Designing a minibinder against a bacterial DUF2384 domain-containing protein

The binder covers a surface near the C-terminus of the target, a bacterial DUF2384 domain-containing protein. Two helical stretches and a loop form this site, mixing hydrophobic side chains with polar and charged ones.

Target sequence: MKSATLPPPAQRKPPQAKSAAAKKSSRAPDQLVKAIEKGLAFSELETLRAHLDLPLEQLAEKLGIGRATLHRRKVSGRLDPDESDKVVRFARLFAQAEEVFEGKHEARQWLSFPQYGLGGAIPLDYARTEVGAREVEKLLFRIEYSVYV

Starting binder: NNEFEELIKEVEELIEKIKGKGNEGFVKFLKRLLKAVKKAKDEGDEEIGKKLEETFQHMDYAINFMLKQ

Backbone model:
């Protein structure tokens, strides 16, 4: 058993602040999977839209939701599982970018601007696929942790 | 090493370009980057210096695109 003497303060870690979107994505992993399988409420898409500060039709296009489908989802009030998974994906990217740059404005800009680390691609467009989203997450991670060594 | 001094200058210049213009999260990040570069210089850590230069390139590219908008 270690002594009651506390260890010295650790090397500085990145601060961790959660956005409103991150608060909703803080569900236990099995609860999140079930929520996605059931389909998220349409209001979750609107919440994401407000965080990203995008027109709804533009966000839907990035999520691969056709205009007719978007209308049906607004009327029914619920997304399907595939659409819900993509909402969670974008919400996670926003929360990560907001954490790295400590600001909603900065997160919006970074996710919407061409990135050198993505070969000039825009992160929100690159994240149309799960593979692309993982690359965006990796880039944010490298940027964040390079300065905490 | 003169490369550390040049990177420090470049980070400082980028901070000044965006300071006070509603980009405070980017300013905070660049200040952390600046501190890390100075530490790497003091320790002579060339490998960390290269990683920090790459991070600067990512930020410089994105911020300069932002400023042109």
């Amino acid at each position: 058993m270690k002594s009651a003497t506390l260890p010295p303060p650790a090397q500085r870690k990145p601060p961790q602040a959660k956005s409103a979107a991150a608060k909703k994505s803080s569900r236990a992993p099995d609860q999140l999977v079930k929520a996605i399988e059931k389909g998220l409420a349409f209001s979750e898409l609107e919440t994401l839209r407000a965080h990203l500060d995008l027109p709804l039709e533009q966000l839907a296009e990035k999520l691969g939701i056709g205009r007719a489908t978007l209308h049906r989802r607004k009327v029914s009030g619920r997304l399907d599982p595939d659409e819900s998974d993509k909402v969670v994906r974008f919400a996670r990217l926003f929360a990560q970018a907001e954490e790295v740059f400590e600001g909603k404005h900065e997160a919006r800009q970074w996710l919407s601007f061409p990135q050198y680390g993505l070969g000039g691609a825009i992160p929100l467009d690159y994240a149309r696929t799960e593979v692309g989203a993982r690359e965006v997450e990796k880039l944010l991670f490298r940027i964040e942790y390079s300065v905490y060594v | 090493n003169n490369e550390f001094e040049e990177l420090i200058k470049e980070v400082e210049e980028l901070i000044e370009k965006i300071k006070g213009k509603g980009n405070e999260g980017f300013v905070k990040f660049l200040k952390r980057l600046l501190k890390a570069v100075k530490k790497a210089k003091d320790e002579g850590d060339e490998e960390i210096g290269k990683k920090l230069e790459e991070t600067f390139q990512h930020m410089d590219y994105a911020i300069n695109f932002m400023l042109k908008q």

All structures and outcomes here are computed predictions, and none has been tested experimentally.

The binder has 69 residues, so any residue numbered 100 or above belongs to the target. Binder helix 2 lies against F101, E102, E106 and V147, while helix 3 runs from S146 and I143 to the target loop around Y116. Each round makes swaps in the baseline, the best design so far.

Round 1 tries F26R+M66Y. F26 rests against F101, E106 and Q109, and M66 against Q109 and F113. Predicted affinity falls sharply. The binder can no longer be placed reliably, so its new contacts are unknown. Putting a charge beside F101 may be costly, though the tyrosine could also contribute.

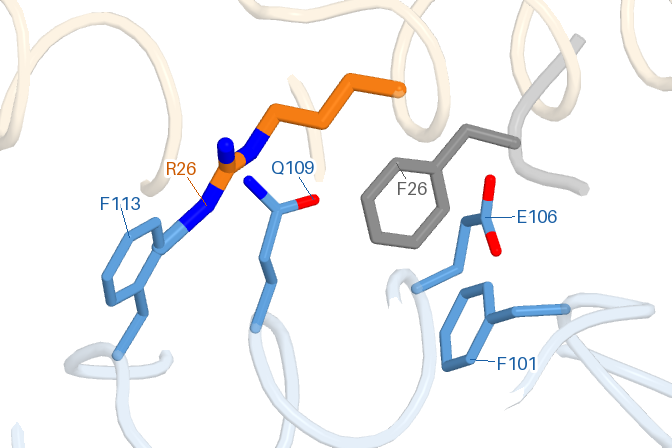
F26R near target F101, E106, Q109 and F113, with the old side chain gray, the new one orange and target residues blue. Throughout, dashed lines are the polar contacts of just the one model drawn; some don't hold up in repeat predictions, and the text doesn't count them.

Round 2 tests F26H+A62T, replacing the same phenylalanine and an alanine that grazes P114 and Q115. The result is a large predicted loss. H26 stays against E106 and hydrogen-bonds to Q109 but leaves F101, while T62 hydrogen-bonds to Q115. These polar contacts appear to be a poor trade for aromatic packing.

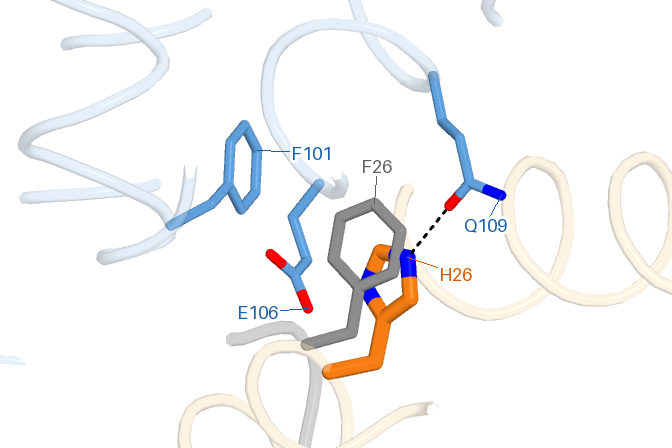
F26H beside target F101, E106 and Q109.

In round 3 the swaps are G25Q+L52M. G25 makes a backbone hydrogen bond to E106, and L52 leans on S146. The modelled interaction gets much weaker. Q25 keeps the bond and adds contact with E102 and E106, but E24 loses its backbone bond to E106, and M52 only brushes S146 and V149. Crowding at 25 or looser packing at 52 could be responsible.

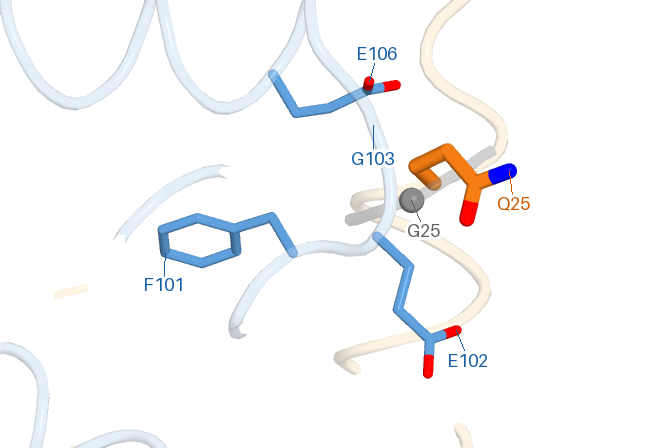
G25Q among target F101, E102, G103 and E106.

Round 4 makes I48H+H58N. I48 scarcely reaches V149, while H58 sits against Y116, L139 and I143. Predicted affinity rises, and this design becomes the baseline. H48 hydrogen-bonds to the backbone of S146, N58 bonds to the backbone of G117, and binder K39 meets V149. Short polar side chains can satisfy exposed backbone groups, which may explain the gain, but neither swap can be credited alone.

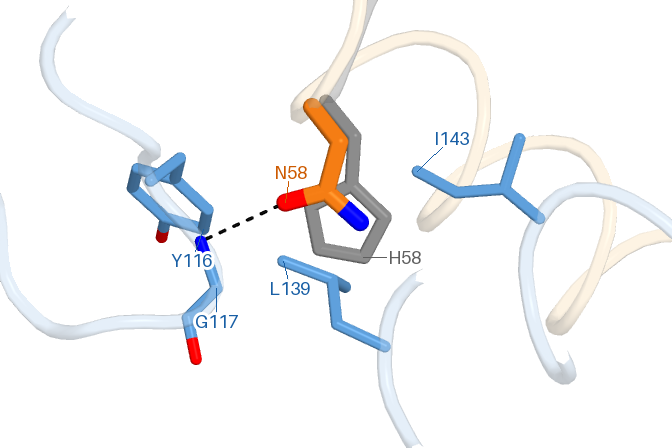
H58N with target Y116, G117, L139 and I143.

Round 5 applies N58H+M66L. N58 bonds to G117, and M66 contacts Q109 and F113. This is a far poorer predicted binder. H58 keeps the G117 bond and touches L139 and I143, whereas L66 retains only F113. Branched leucine may lack methionine's reach, although undoing the swap at 58 could matter too.

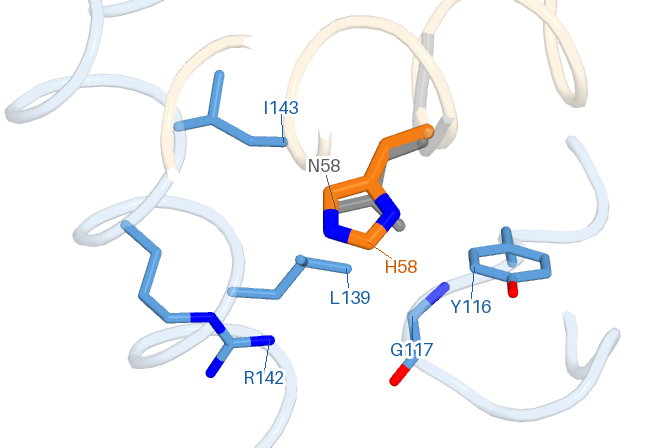
N58H near target Y116, G117, L139, R142 and I143.

Round 6 brings A36Y+F65E. A36 lies against V147, and F65 covers F113 and P114. The pair is computed to be unfavorable. Y36 still touches V147, but nearby K39 and L52 lose contact with V149 and V147 respectively, and E65 keeps only P114. Glutamate probably suits this nonpolar patch poorly, and tyrosine may displace its neighbours.

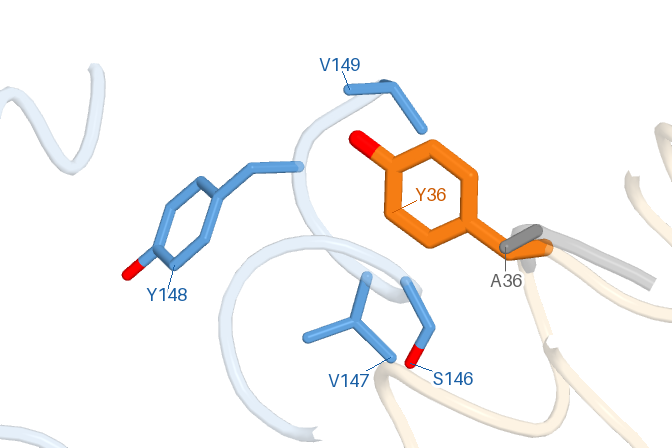
A36Y alongside target S146, V147, Y148 and V149.

Round 7 examines F29W+Q69V. F29 nestles among V100, F101, I143 and V147, while Q69 skims F113. A large predicted loss follows. No dependable bound arrangement emerges, so the idea that tryptophan overfills this hydrophobic site is only an inference.

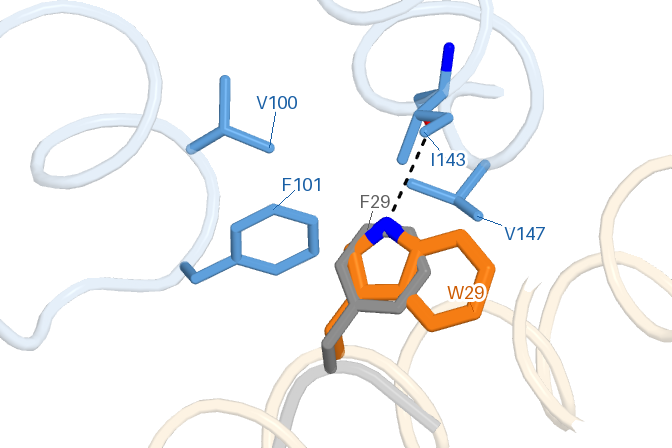
F29W with target V100, F101, I143 and V147.

Round 8 uses E24F+E54S. E24 makes marginal contact with E106, and E54 forms a salt bridge with R142. Predicted affinity is essentially unchanged, and the baseline stays. F24 makes a backbone hydrogen bond to E106, while S54 has no lasting contact. Either the salt bridge contributes little or the two changes offset each other.

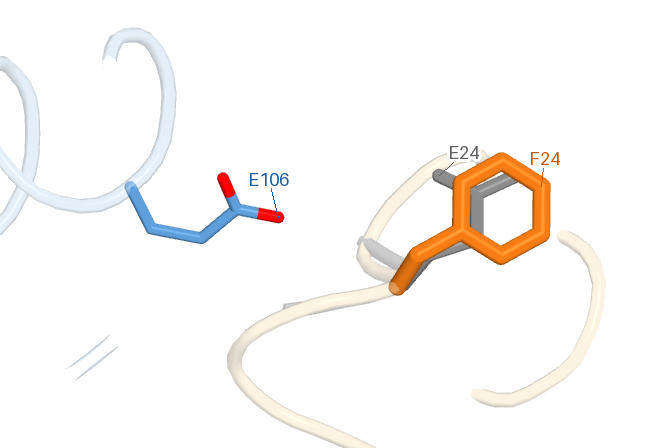
E24F next to target E106.

Round 9 tries F26Q+R32Y. F26 contacts F101, E106 and Q109, and R32 hydrogen-bonds to the backbone of V100. The modelled interaction gets weaker. Q26 offers only a hydrogen bond to Q109, while Y32 bonds to E102 and lies against Y148. Lost packing with F101 is again a plausible cause, as is removing a positive charge near E102.

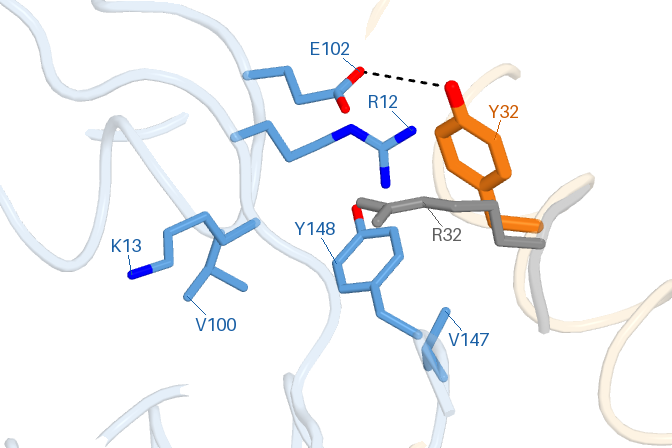
R32Y near target V100, E102, V147 and Y148.

Round 10 combines G25Y+K51Y. G25 bonds through its backbone to E106, and K51 just reaches S146. Predicted affinity falls. Y25 keeps the bond and spreads over E102, G103 and E106, while Y51 remains peripheral. The contacts do not explain the loss, though a ring may fit awkwardly where the chains approach so closely.

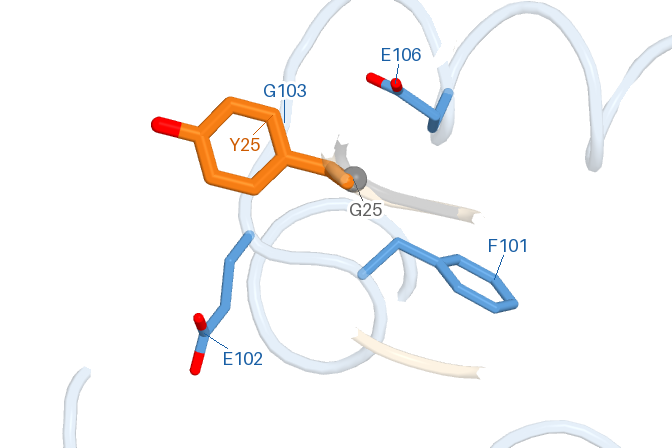
G25Y with target F101, E102, G103 and E106, the old binder overlaid on the new pose.

In round 11 the swaps are F26K+Q69W, replacing the ring against F101, E106 and Q109 and the glutamine that skims F113. They are computed to be strongly unfavorable. K26 only hydrogen-bonds to Q109, W69 finds no stable partner, and some packing with V147 and V149 disappears. The repeated pattern suggests that position 26 needs a hydrophobic ring, although it is never changed alone.

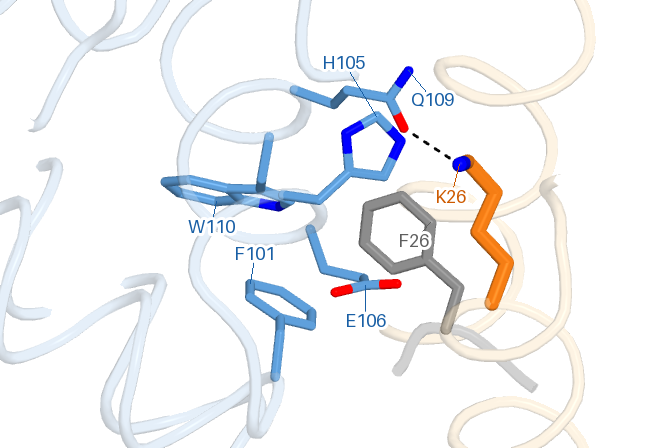
F26K among target F101, H105, E106, Q109 and W110.

Round 12 tests L33Y+Q69Y. L33 rests on V147, and Q69 lightly touches F113. Predicted affinity drops steeply. Y33 still meets V147 and Y69 makes no persistent contact. N58 gains contacts with W110 and L139, but L52 leaves V147, F65 leaves P114 and M66 leaves F113. Extra bulk at 33 may shift how helix 3 sits.

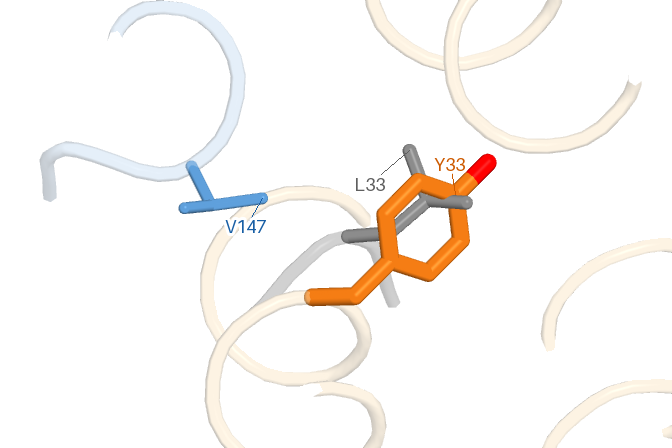
L33Y beside target V147.

Round 13 makes G25S+E46I. G25 has its backbone bond to E106, while E46 has no regular target partner. The outcome is a predicted loss. S25 keeps that bond, touches E106 and hydrogen-bonds to the backbone of E102, and I46 stays out of contact. The contacts offer no clear explanation, and the cost could lie within the binder.

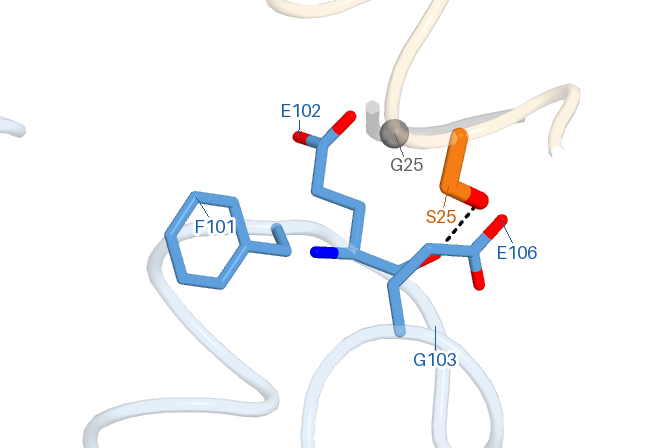
G25S near target F101, E102, G103 and E106.

Round 14 applies G22Y+G25F. G22, in a binder loop, brushes H105 and E106, and G25 bonds to E106. The modelled interaction becomes far weaker. Y22 has no stable contact, and F25 lies against H105, E106 and Q109 without the backbone bond. Large rings in place of glycines may distort the loop or hold helix 2 away.

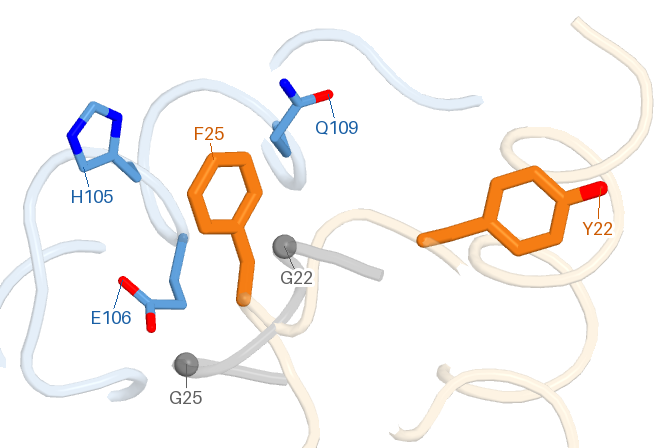
G22Y+G25F with target H105, E106 and Q109, the old binder overlaid on the new pose.

Round 15 pairs K28Y+F29W. K28 forms a salt bridge with E102, and F29 sits among V100, F101, I143 and V147. The design is a much poorer predicted binder. Y28 touches E102 but cannot pair with its charge, and W29 keeps the hydrophobic contacts except V100. Both the missing charge and the larger ring are plausible costs.

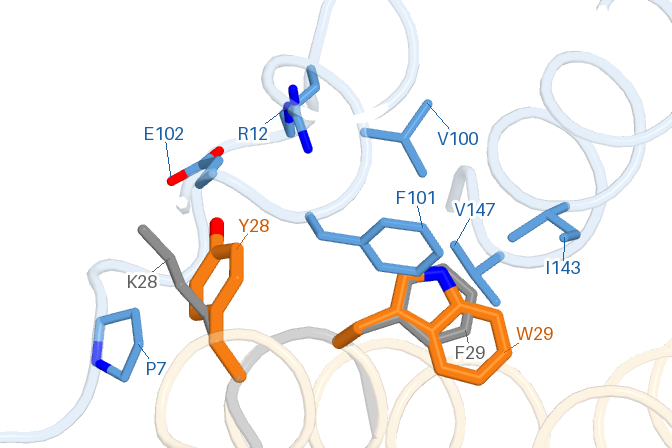
K28Y+F29W near target V100, F101, E102, I143 and V147, the old binder overlaid on the new pose.

Round 16 tries E24N+G25R. E24 grazes E106, and G25 bonds to it. Predicted affinity falls. N24 has no lasting contact, and R25 loses the backbone bond, only brushing H105, E106 and Q109. A close fit seems to matter more here than a charge opposite to that of E106.

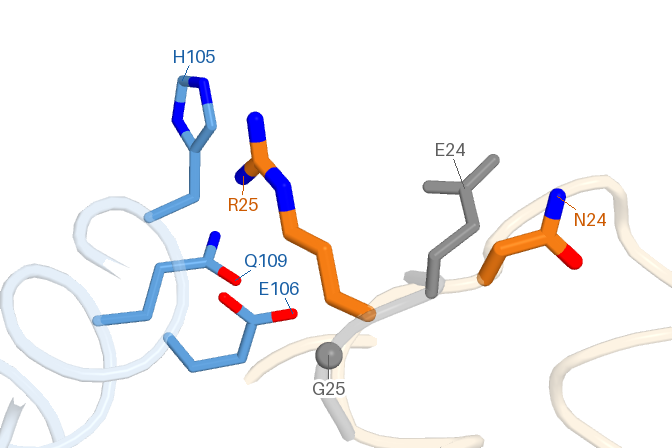
E24N+G25R beside target H105, E106 and Q109, the old binder overlaid on the new pose.

Round 17 tests N23L+G25A. N23 lightly touches E106 and Q109, and G25 bonds to E106. There is a predicted gain, and both swaps join the baseline. A25 keeps the backbone bond and settles against E106, E24 regains its own backbone bond there, and L23 stays peripheral. F26 loses contact with Q109, and F65 with F113. Alanine may stabilize the helix and fill a small gap, though leucine's share is unresolved.

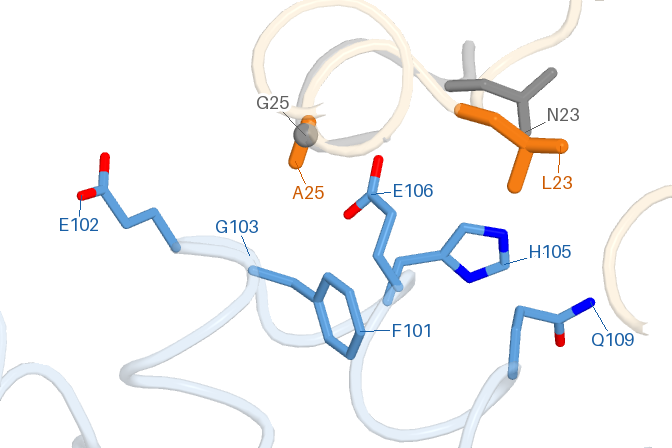
N23L+G25A among target F101, E102, G103, H105, E106 and Q109.

Round 18 makes L33F+Y61V. L33 contacts V147, and Y61 spans P114, Q115, Y116 and G120. The modelled interaction weakens greatly. F33 still touches V147, but V61 reaches only Y116, and R32 loses its salt bridge with E102. Valine is probably too small to cover the loop, and a ring at 33 may again disturb its neighbours.

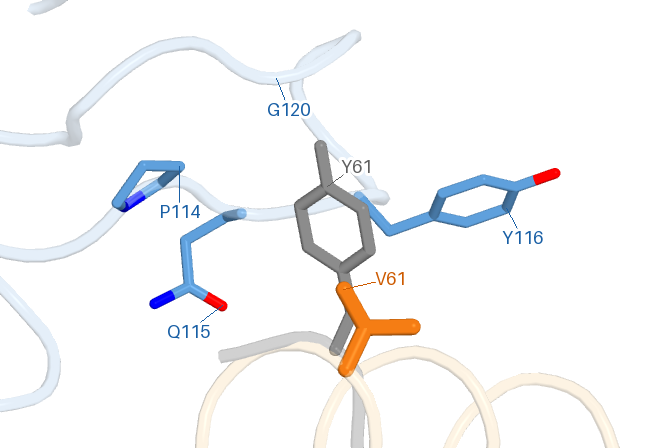
Y61V with target P114, Q115, Y116 and G120.

The best design overall carries N23L+G25A+I48H+H58N. It is a far better predicted binder than the start, and its interface is modelled with confidence.

Final binder: NNEFEELIKEVEELIEKIKGKGLEAFVKFLKRLLKAVKKAKDEGDEEHGKKLEETFQNMDYAINFMLKQ

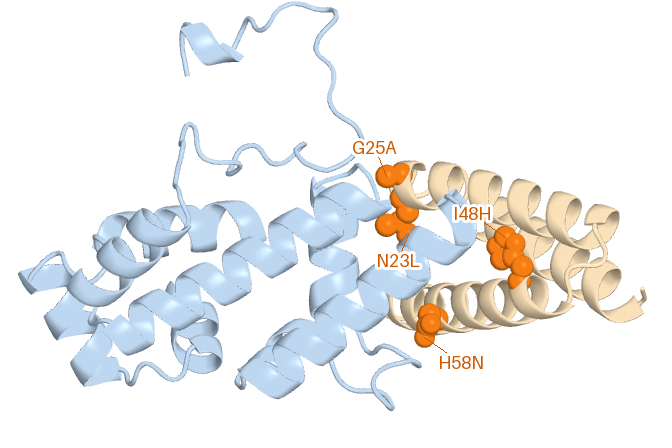
The whole final complex, with the target pale blue, the binder pale orange and side chains that differ from the start as orange spheres.

Because swaps come in pairs, the preferences of single positions remain inferences. On binder helix 2, the predictions favor a hydrophobic centre: F26 against F101, F29 among F101, I143 and V147, and L33 on V147. Beside it they favor positive K28 and R32 facing E102, and a small alanine at 25 that preserves the backbone bond to E106. On helix 3 they favor polar H48 and N58 bonding to the target backbone at S146 and G117, with aromatic Y61 and F65 and flexible M66 covering the target's F113 to Y116 loop.

The predictions disfavor designs with polar or charged residues at 26, long or bulky ones at 25, tryptophan at 29 or a ring at 33, and those that give up the rings at 61 or 65. Extra contacts alone do not ensure a predicted gain: this surface appears to prefer modest side chains that add a hydrogen bond or a snug fit while leaving the hydrophobic centre intact.